The starting design was a helical minibinder of 93 residues, modelled against a bacterial PIN domain-containing protein.

Target sequence: MNHTPYPVVLDACVLYPSFLRDLLIRLGLTGLYQPKWSAIIENEWQRHLLANRTDLTEDQIQRTAMLMNKAVPDAMVTGFEPLIDSIDLPDVDDRHVAAAAVRSNAEIIVTFNLKDFLAPALDAFGIEALHPDDFG

Starting binder sequence: QSKPLRELLELLAEAGGSEDELYAAVKEILESISEEEFDRFIEELFADDPELRKDYRRVKKLVKAFARKSGMDYSKAMVYQRVAFLIVLMAQQ

The binder met the target mainly through its fourth and fifth helices. On helix 4, Leu62 and Phe66 lay against a hydrophobic surface that included the target's Val8, Tyr33, Ile108, Val110 and Pro132. On helix 5, Ala84, Phe85, Val88 and Leu89 covered a target helix bearing Phe19, Leu23 and Leu27. Salt bridges joined binder Glu19, Arg58 and Lys69 to target Arg26, Asp133 and Glu128, respectively.

All structures and shifts in binding described here were computed, and none was measured. Each trial altered the binder in the current lead, the best design up to that point, and was compared with it.

## Trial 1: position 92

With p.Gln92His, predicted binding was improved. The glutamine, at the end of helix 5, had rested against target Phe19. Histidine kept that contact, reached Ser18 and formed a hydrogen bond to Asp22. A ring that can also donate a hydrogen bond probably suited this spot, where aromatic and acidic target residues sit together. The variant became the current lead.

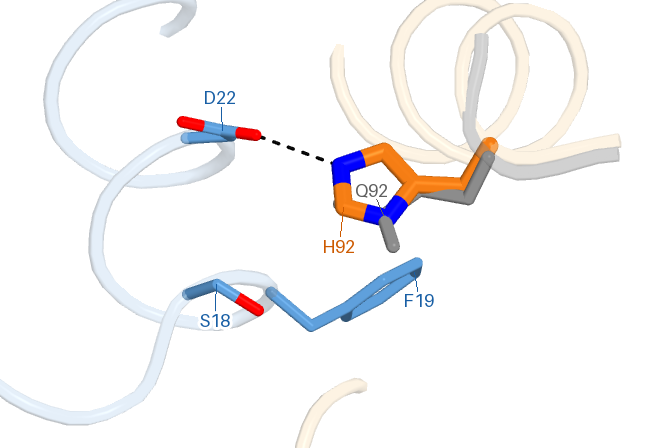
The p.Gln92His change beside target Ser18, Phe19 and Asp22, with the old side chain in gray, the new one in orange and target residues in blue. Throughout, dashed lines are the polar contacts of just the one model drawn; the text goes by what most predictions agree on, which may be fewer bonds.

## Trial 2: position 55

The p.Asp55Tyr variant ranked lower and was dropped. Aspartate on helix 4 had touched target Phe19, and tyrosine extended to Pro17 and Leu20 as well. Elsewhere, however, binder Val59 lost target Leu27, Ala84 lost target Arg26, and Lys61 lost a hydrogen bond to the target's Asp133 backbone. The ring may have made its local gains by displacing the rest of the binder.

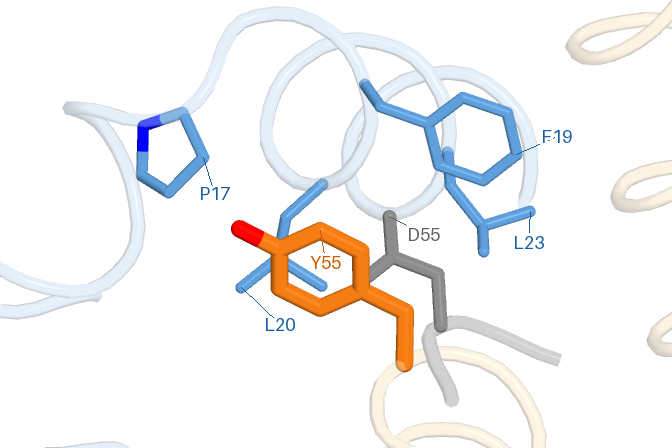
The p.Asp55Tyr change with target Pro17, Phe19, Leu20 and Leu23.

## Trial 3: positions 19 and 63

Together, p.Glu19Leu and p.Val63Trp made the modelled interface deteriorate sharply, and neither was kept. The variant could not be placed reliably on the target. Leucine could not reproduce the glutamate's salt bridge to target Arg26, and tryptophan may have been too large for the space valine filled against target Leu27 and Leu32. Either change could have been responsible.

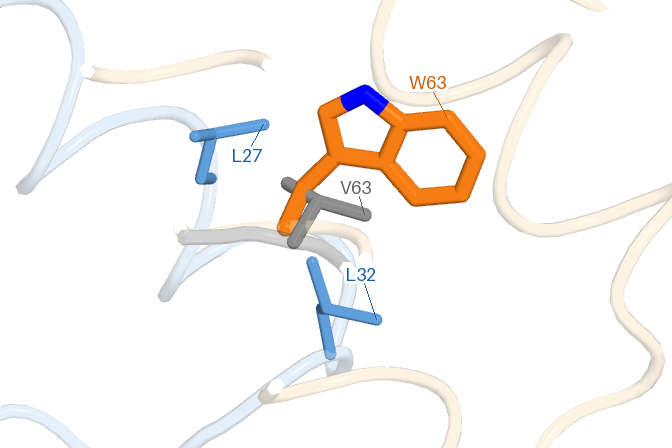
The p.Val63Trp change with target Leu27 and Leu32.

## Trial 4: position 58

The change p.Arg58Gln was predicted to weaken binding and was set aside. Arginine had lain along target Phe112 and Pro132 while pairing its charge with Asp133. The shorter, neutral glutamine stayed by Pro132 and hydrogen-bonded to Asp133, but gave up Phe112 and the salt bridge. In this design, a hydrogen bond apparently did not make up for those losses.

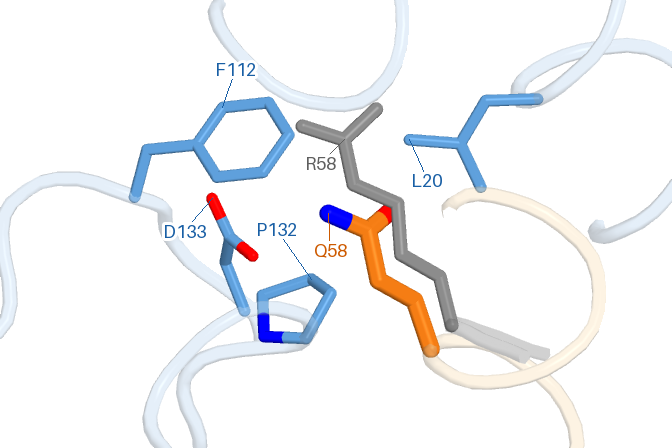
The p.Arg58Gln change with target Leu20, Phe112, Pro132 and Asp133.

## Trial 5: position 55

Predicted binding was reduced by p.Asp55Ser, so the aspartate stayed. Serine touched target Phe19 just as aspartate had, and the contacts offered no explanation. Since a smaller residue and a larger one had both fared worse, bulk alone was unlikely to be the issue.

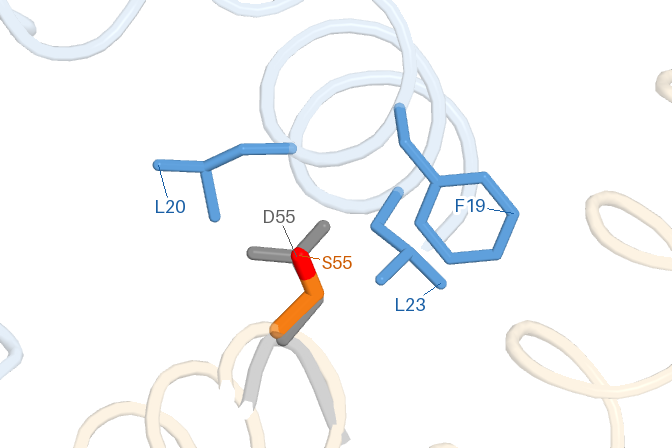
The p.Asp55Ser change with target Phe19, Leu20 and Leu23.

## Trial 6: position 69

After p.Lys69His, predicted binding was essentially unchanged. Lysine had lain against target Tyr6 and Ile108 and formed a salt bridge with Glu128. Histidine lost Tyr6, kept Ile108 and met Glu128 through a hydrogen bond. A polar partner for that glutamate seemed sufficient, even without a full positive charge. The current lead retained lysine.

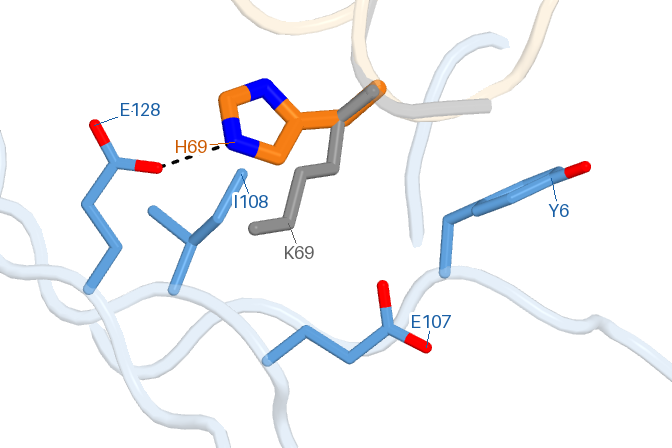
The p.Lys69His change with target Tyr6, Glu107, Ile108 and Glu128.

## Trial 7: position 81

The p.Gln81Asn variant ranked about level with the current lead and was not adopted. Both side chains only grazed target Leu27 from helix 5. Shortening a neutral amide by one carbon preserved its chemistry and left that marginal contact as it was.

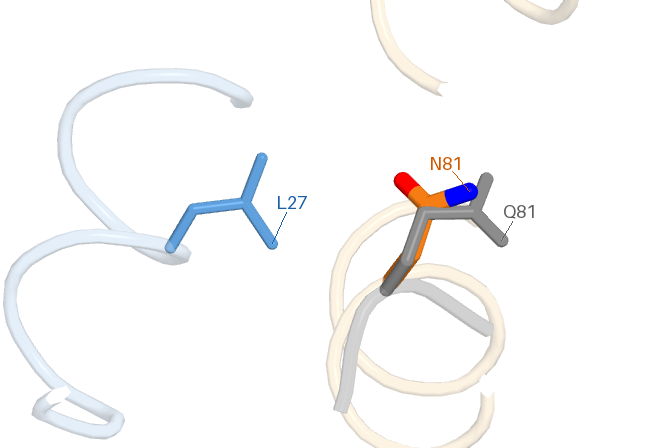
The p.Gln81Asn change with target Leu27.

## Trial 8: positions 66 and 69

Combining p.Phe66Met with p.Lys69Glu greatly reduced predicted binding, and the pair was discarded. No dependable binding arrangement emerged. Methionine replaced the ring that had sat among target Val8, Tyr33, Ile108 and Val110, while glutamate put a negative charge where lysine had paired with target Glu128. Repulsion was a plausible cause, although neither change was tested alone.

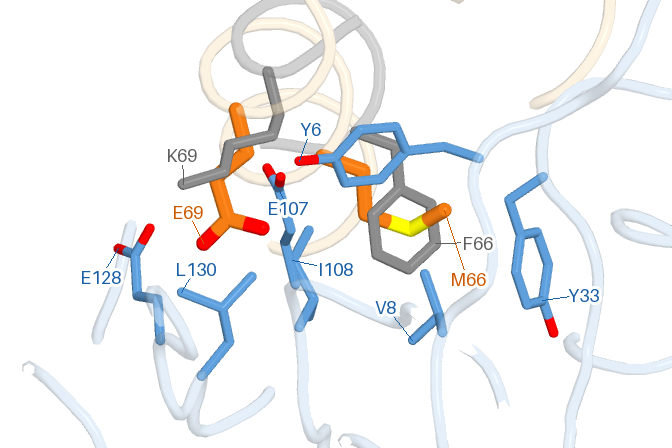
The p.Phe66Met and p.Lys69Glu variant laid onto the earlier design's pose, with target Tyr6, Val8, Tyr33, Glu107, Ile108, Glu128 and Leu130.

## Trial 9: positions 19 and 58

With p.Glu19Pro and p.Arg58Gln, the design ranked lower, and the current lead stood. Proline in helix 2 touched target Arg26 but could not form a salt bridge. Glutamine contacted target Pro132 and Asp133 and hydrogen-bonded to the Pro132 backbone, again losing Phe112 and the charge pair. Because p.Arg58Gln had been unfavorable on its own, the proline's share of the decline was unclear.

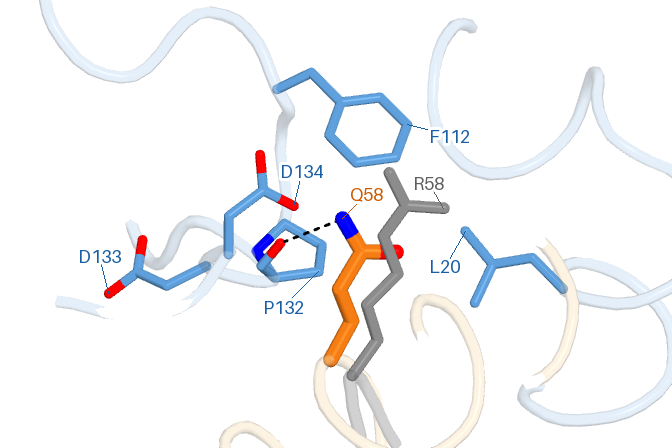
The p.Arg58Gln change with target Leu20, Phe112, Pro132, Asp133 and Asp134.

## Trial 10: position 58

The modelled interface deteriorated with p.Arg58Lys, which was not carried forward. Lysine still touched target Phe112, Pro132 and Asp133, but made no salt bridge. Binder Asp55 and Val59 also lost target Phe19 and Leu27, respectively. Positive charge alone was not enough, perhaps because arginine's longer reach and broad guanidinium group fitted Asp133 better.

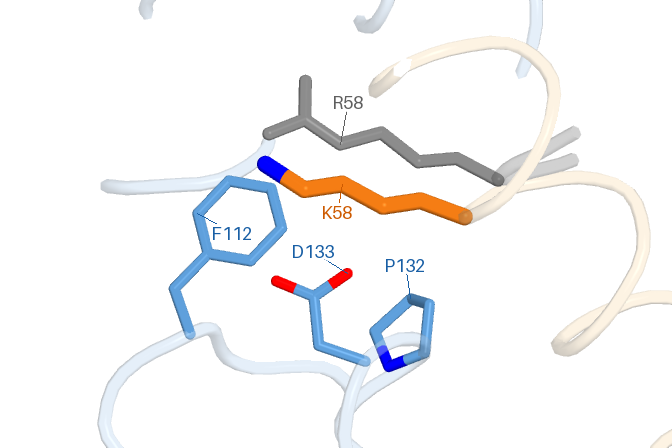
The p.Arg58Lys change with target Phe112, Pro132 and Asp133.

## Trial 11: position 55

The change p.Asp55Arg was predicted to weaken binding severely and was rejected. Where aspartate had rested against target Phe19, the arginine variant gave no trustworthy placement from which to read contacts. All three replacements had removed a negative charge, so the aspartate may have served the binder itself, for example by balancing nearby Arg58. That remained an inference.

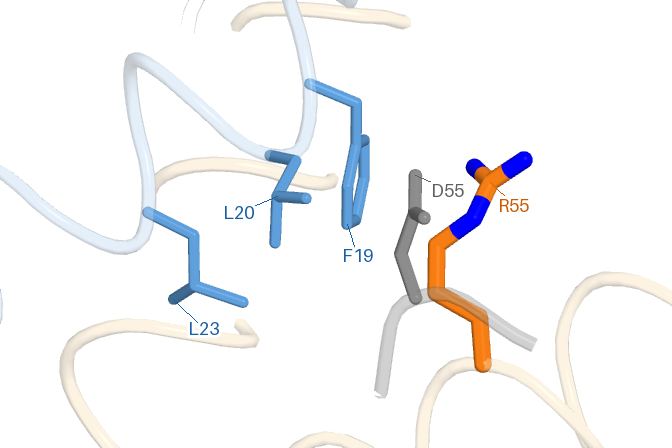
The p.Asp55Arg change with target Phe19, Leu20 and Leu23.

## Trial 12: positions 19 and 62

The variant carrying p.Glu19Gly and p.Leu62Ala ranked far lower and went no further. Its position on the target was uncertain. Glycine removed the partner of target Arg26 and could have loosened helix 2, while alanine removed most of the side chain that had covered target Val110 and Pro132. The two effects could not be separated.

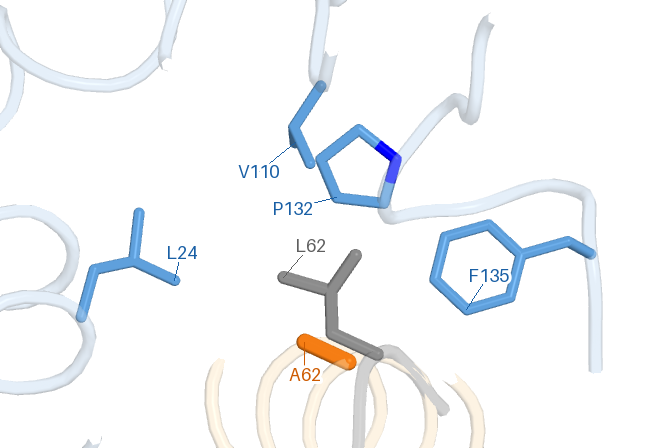
The p.Leu62Ala change, with the variant laid onto the earlier design's pose, beside target Leu24, Val110, Pro132 and Phe135.

## Trial 13: position 66

Predicted binding held roughly steady with p.Phe66Leu. Leucine kept target Tyr33 and gained Tyr6, but lost Val8, Ile108 and Val110, and binder Leu62 lost target Val110 and Pro132. Meanwhile, binder Asp55 reached target Leu20 and Tyr80 reached target Leu32. The packing seemed to redistribute around a smaller hydrophobic residue at little net cost. Phenylalanine remained in the current lead.

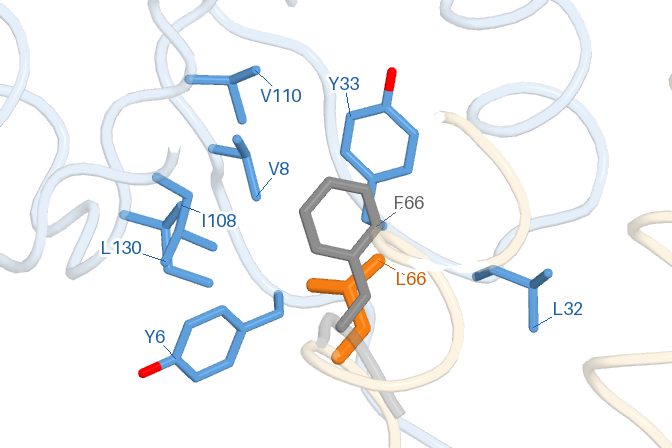
The p.Phe66Leu change with target Tyr6, Val8, Leu32, Tyr33, Ile108, Val110 and Leu130.

## Trial 14: position 61

The modelled interface improved with p.Lys61Ser. In the current lead, lysine had hydrogen-bonded to the backbone of target Asp133, whereas serine sat against Phe135. A short side chain may have fitted more easily beside the target's C-terminal loop than a long, flexible one, even at the price of that hydrogen bond. Ser61 joined His92 in the current lead.

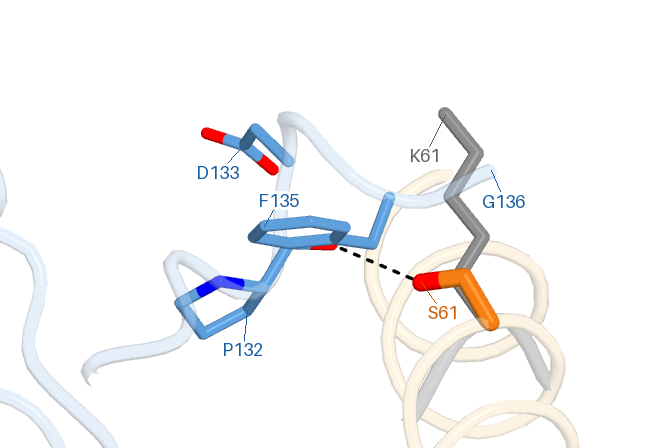
The p.Lys61Ser change with target Pro132, Asp133, Phe135 and Gly136.

## Trial 15: positions 57 and 81

The pairing of p.Arg57Trp and p.Gln81Phe was predicted to strengthen binding, and both entered the current lead. Neither residue at position 57 made a lasting contact with the target, and Phe81 only brushed target Leu27, as glutamine had. Binder Phe66 gained target Leu32, while Val59 lost target Leu27. These shifts did little to explain the result. The rings may have influenced the binder's own packing, but neither could be credited individually.

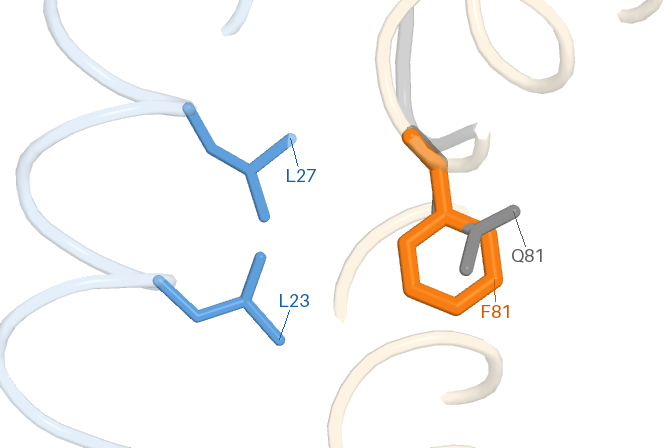
The p.Gln81Phe change with target Leu23 and Leu27.

## Trial 16: positions 58 and 91

Introducing p.Arg58Gln with p.Ala91Lys left predicted binding about unchanged, and neither was retained. Glutamine touched target Phe112 and Pro132 but lost Asp133. Alanine had made no consistent target contact, whereas Lys91 formed a salt bridge with target Asp22, close to the like charge of Arg26. Binder Ala84 lost its contact with that arginine. The new bridge may have offset the lost one, though the current lead had also changed since the earlier glutamine trials.

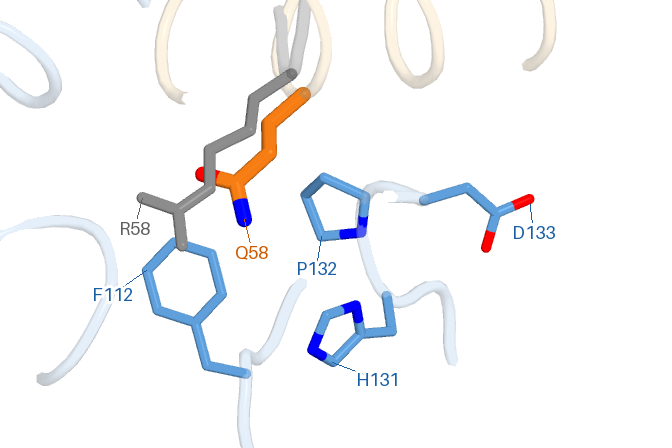
The p.Arg58Gln change with target Phe112, His131, Pro132 and Asp133.

## Trial 17: position 80

With p.Tyr80Arg, the ranking was much the same, and tyrosine stayed. Arginine preserved the contact with target Thr30 and added a hydrogen bond to its backbone. Binder Val59 and Phe81 settled against target Leu27, and Ser61 hydrogen-bonded to the target's Pro132 backbone. These additions brought no clear predicted gain, possibly because hydrogen bonds at the rim merely replace bonds to water.

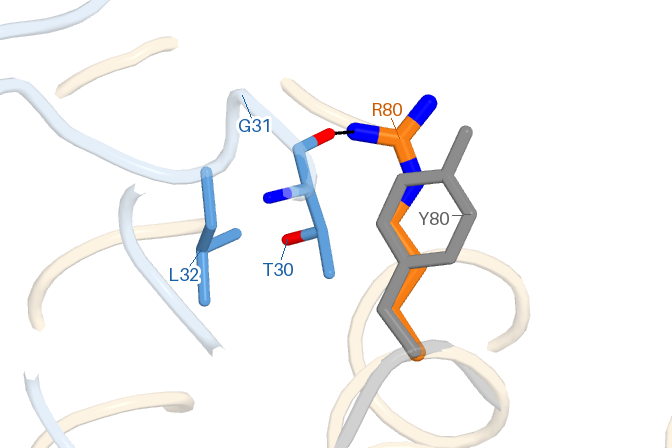
The p.Tyr80Arg change with target Thr30, Gly31 and Leu32.

## Trial 18: position 81

Predicted binding was greatly reduced by p.Phe81Asp, which was rejected. Aspartate, like phenylalanine, made only glancing contact with target Leu27, and binder Val59 even regained that leucine, so the contacts did not account for the drop. Neutral amides had been tolerated here in earlier designs, suggesting a cost for placing negative charge in hydrophobic surroundings.

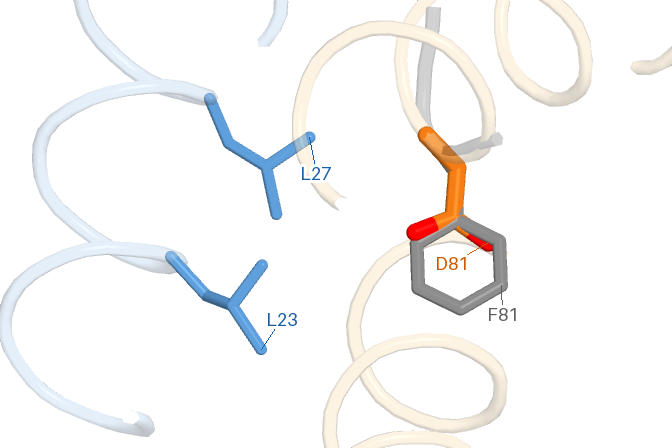
The p.Phe81Asp change with target Leu23 and Leu27.

## The final design and what the target wants

The best design came from trial 15 and carried p.Arg57Trp, p.Lys61Ser, p.Gln81Phe and p.Gln92His. It ranked far higher than the starting design, and its interface was predicted with confidence.

Final binder sequence: QSKPLRELLELLAEAGGSEDELYAAVKEILESISEEEFDRFIEELFADDPELRKDYWRVKSLVKAFARKSGMDYSKAMVYFRVAFLIVLMAHQ

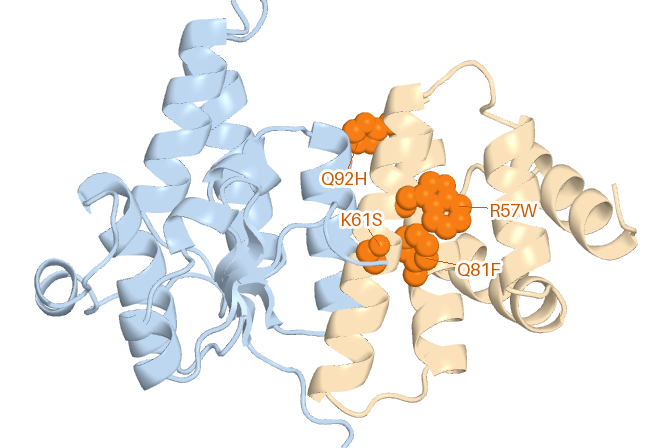
The final complex, with the target in pale blue, the binder in pale orange and the side chains that differ from the start as orange spheres.

The predictions favored hydrophobic coverage of two target surfaces. Binder Leu52, Val59, Ala84, Phe85, Val88 and Leu89 covered the helix bearing Phe19, Leu23 and Leu27, while Leu62, Val63 and Phe66 covered the surface around Leu32, Tyr33, Ile108 and Val110. Most of these binder positions were never varied. Position 66 accepted either phenylalanine or leucine.

Around that core, the models preferred histidine at 92 for target Phe19 and Asp22, a small serine at 61 beside target Phe135, and aspartate at 55. Arginine at 58 was the best-supported partner for target Asp133, and lysine or histidine at 69 served target Glu128. Position 80 took tyrosine or arginine, while Trp57 and Phe81 were supported only as a pair. Glu19 paired with target Arg26, though its value was never isolated.

The predictions argued against replacing Asp55, replacing Arg58 on its own, or putting an acid at 81. Bulk at 63, truncation at 62 and an acid at 69 also warranted caution, although each was tried only alongside another change.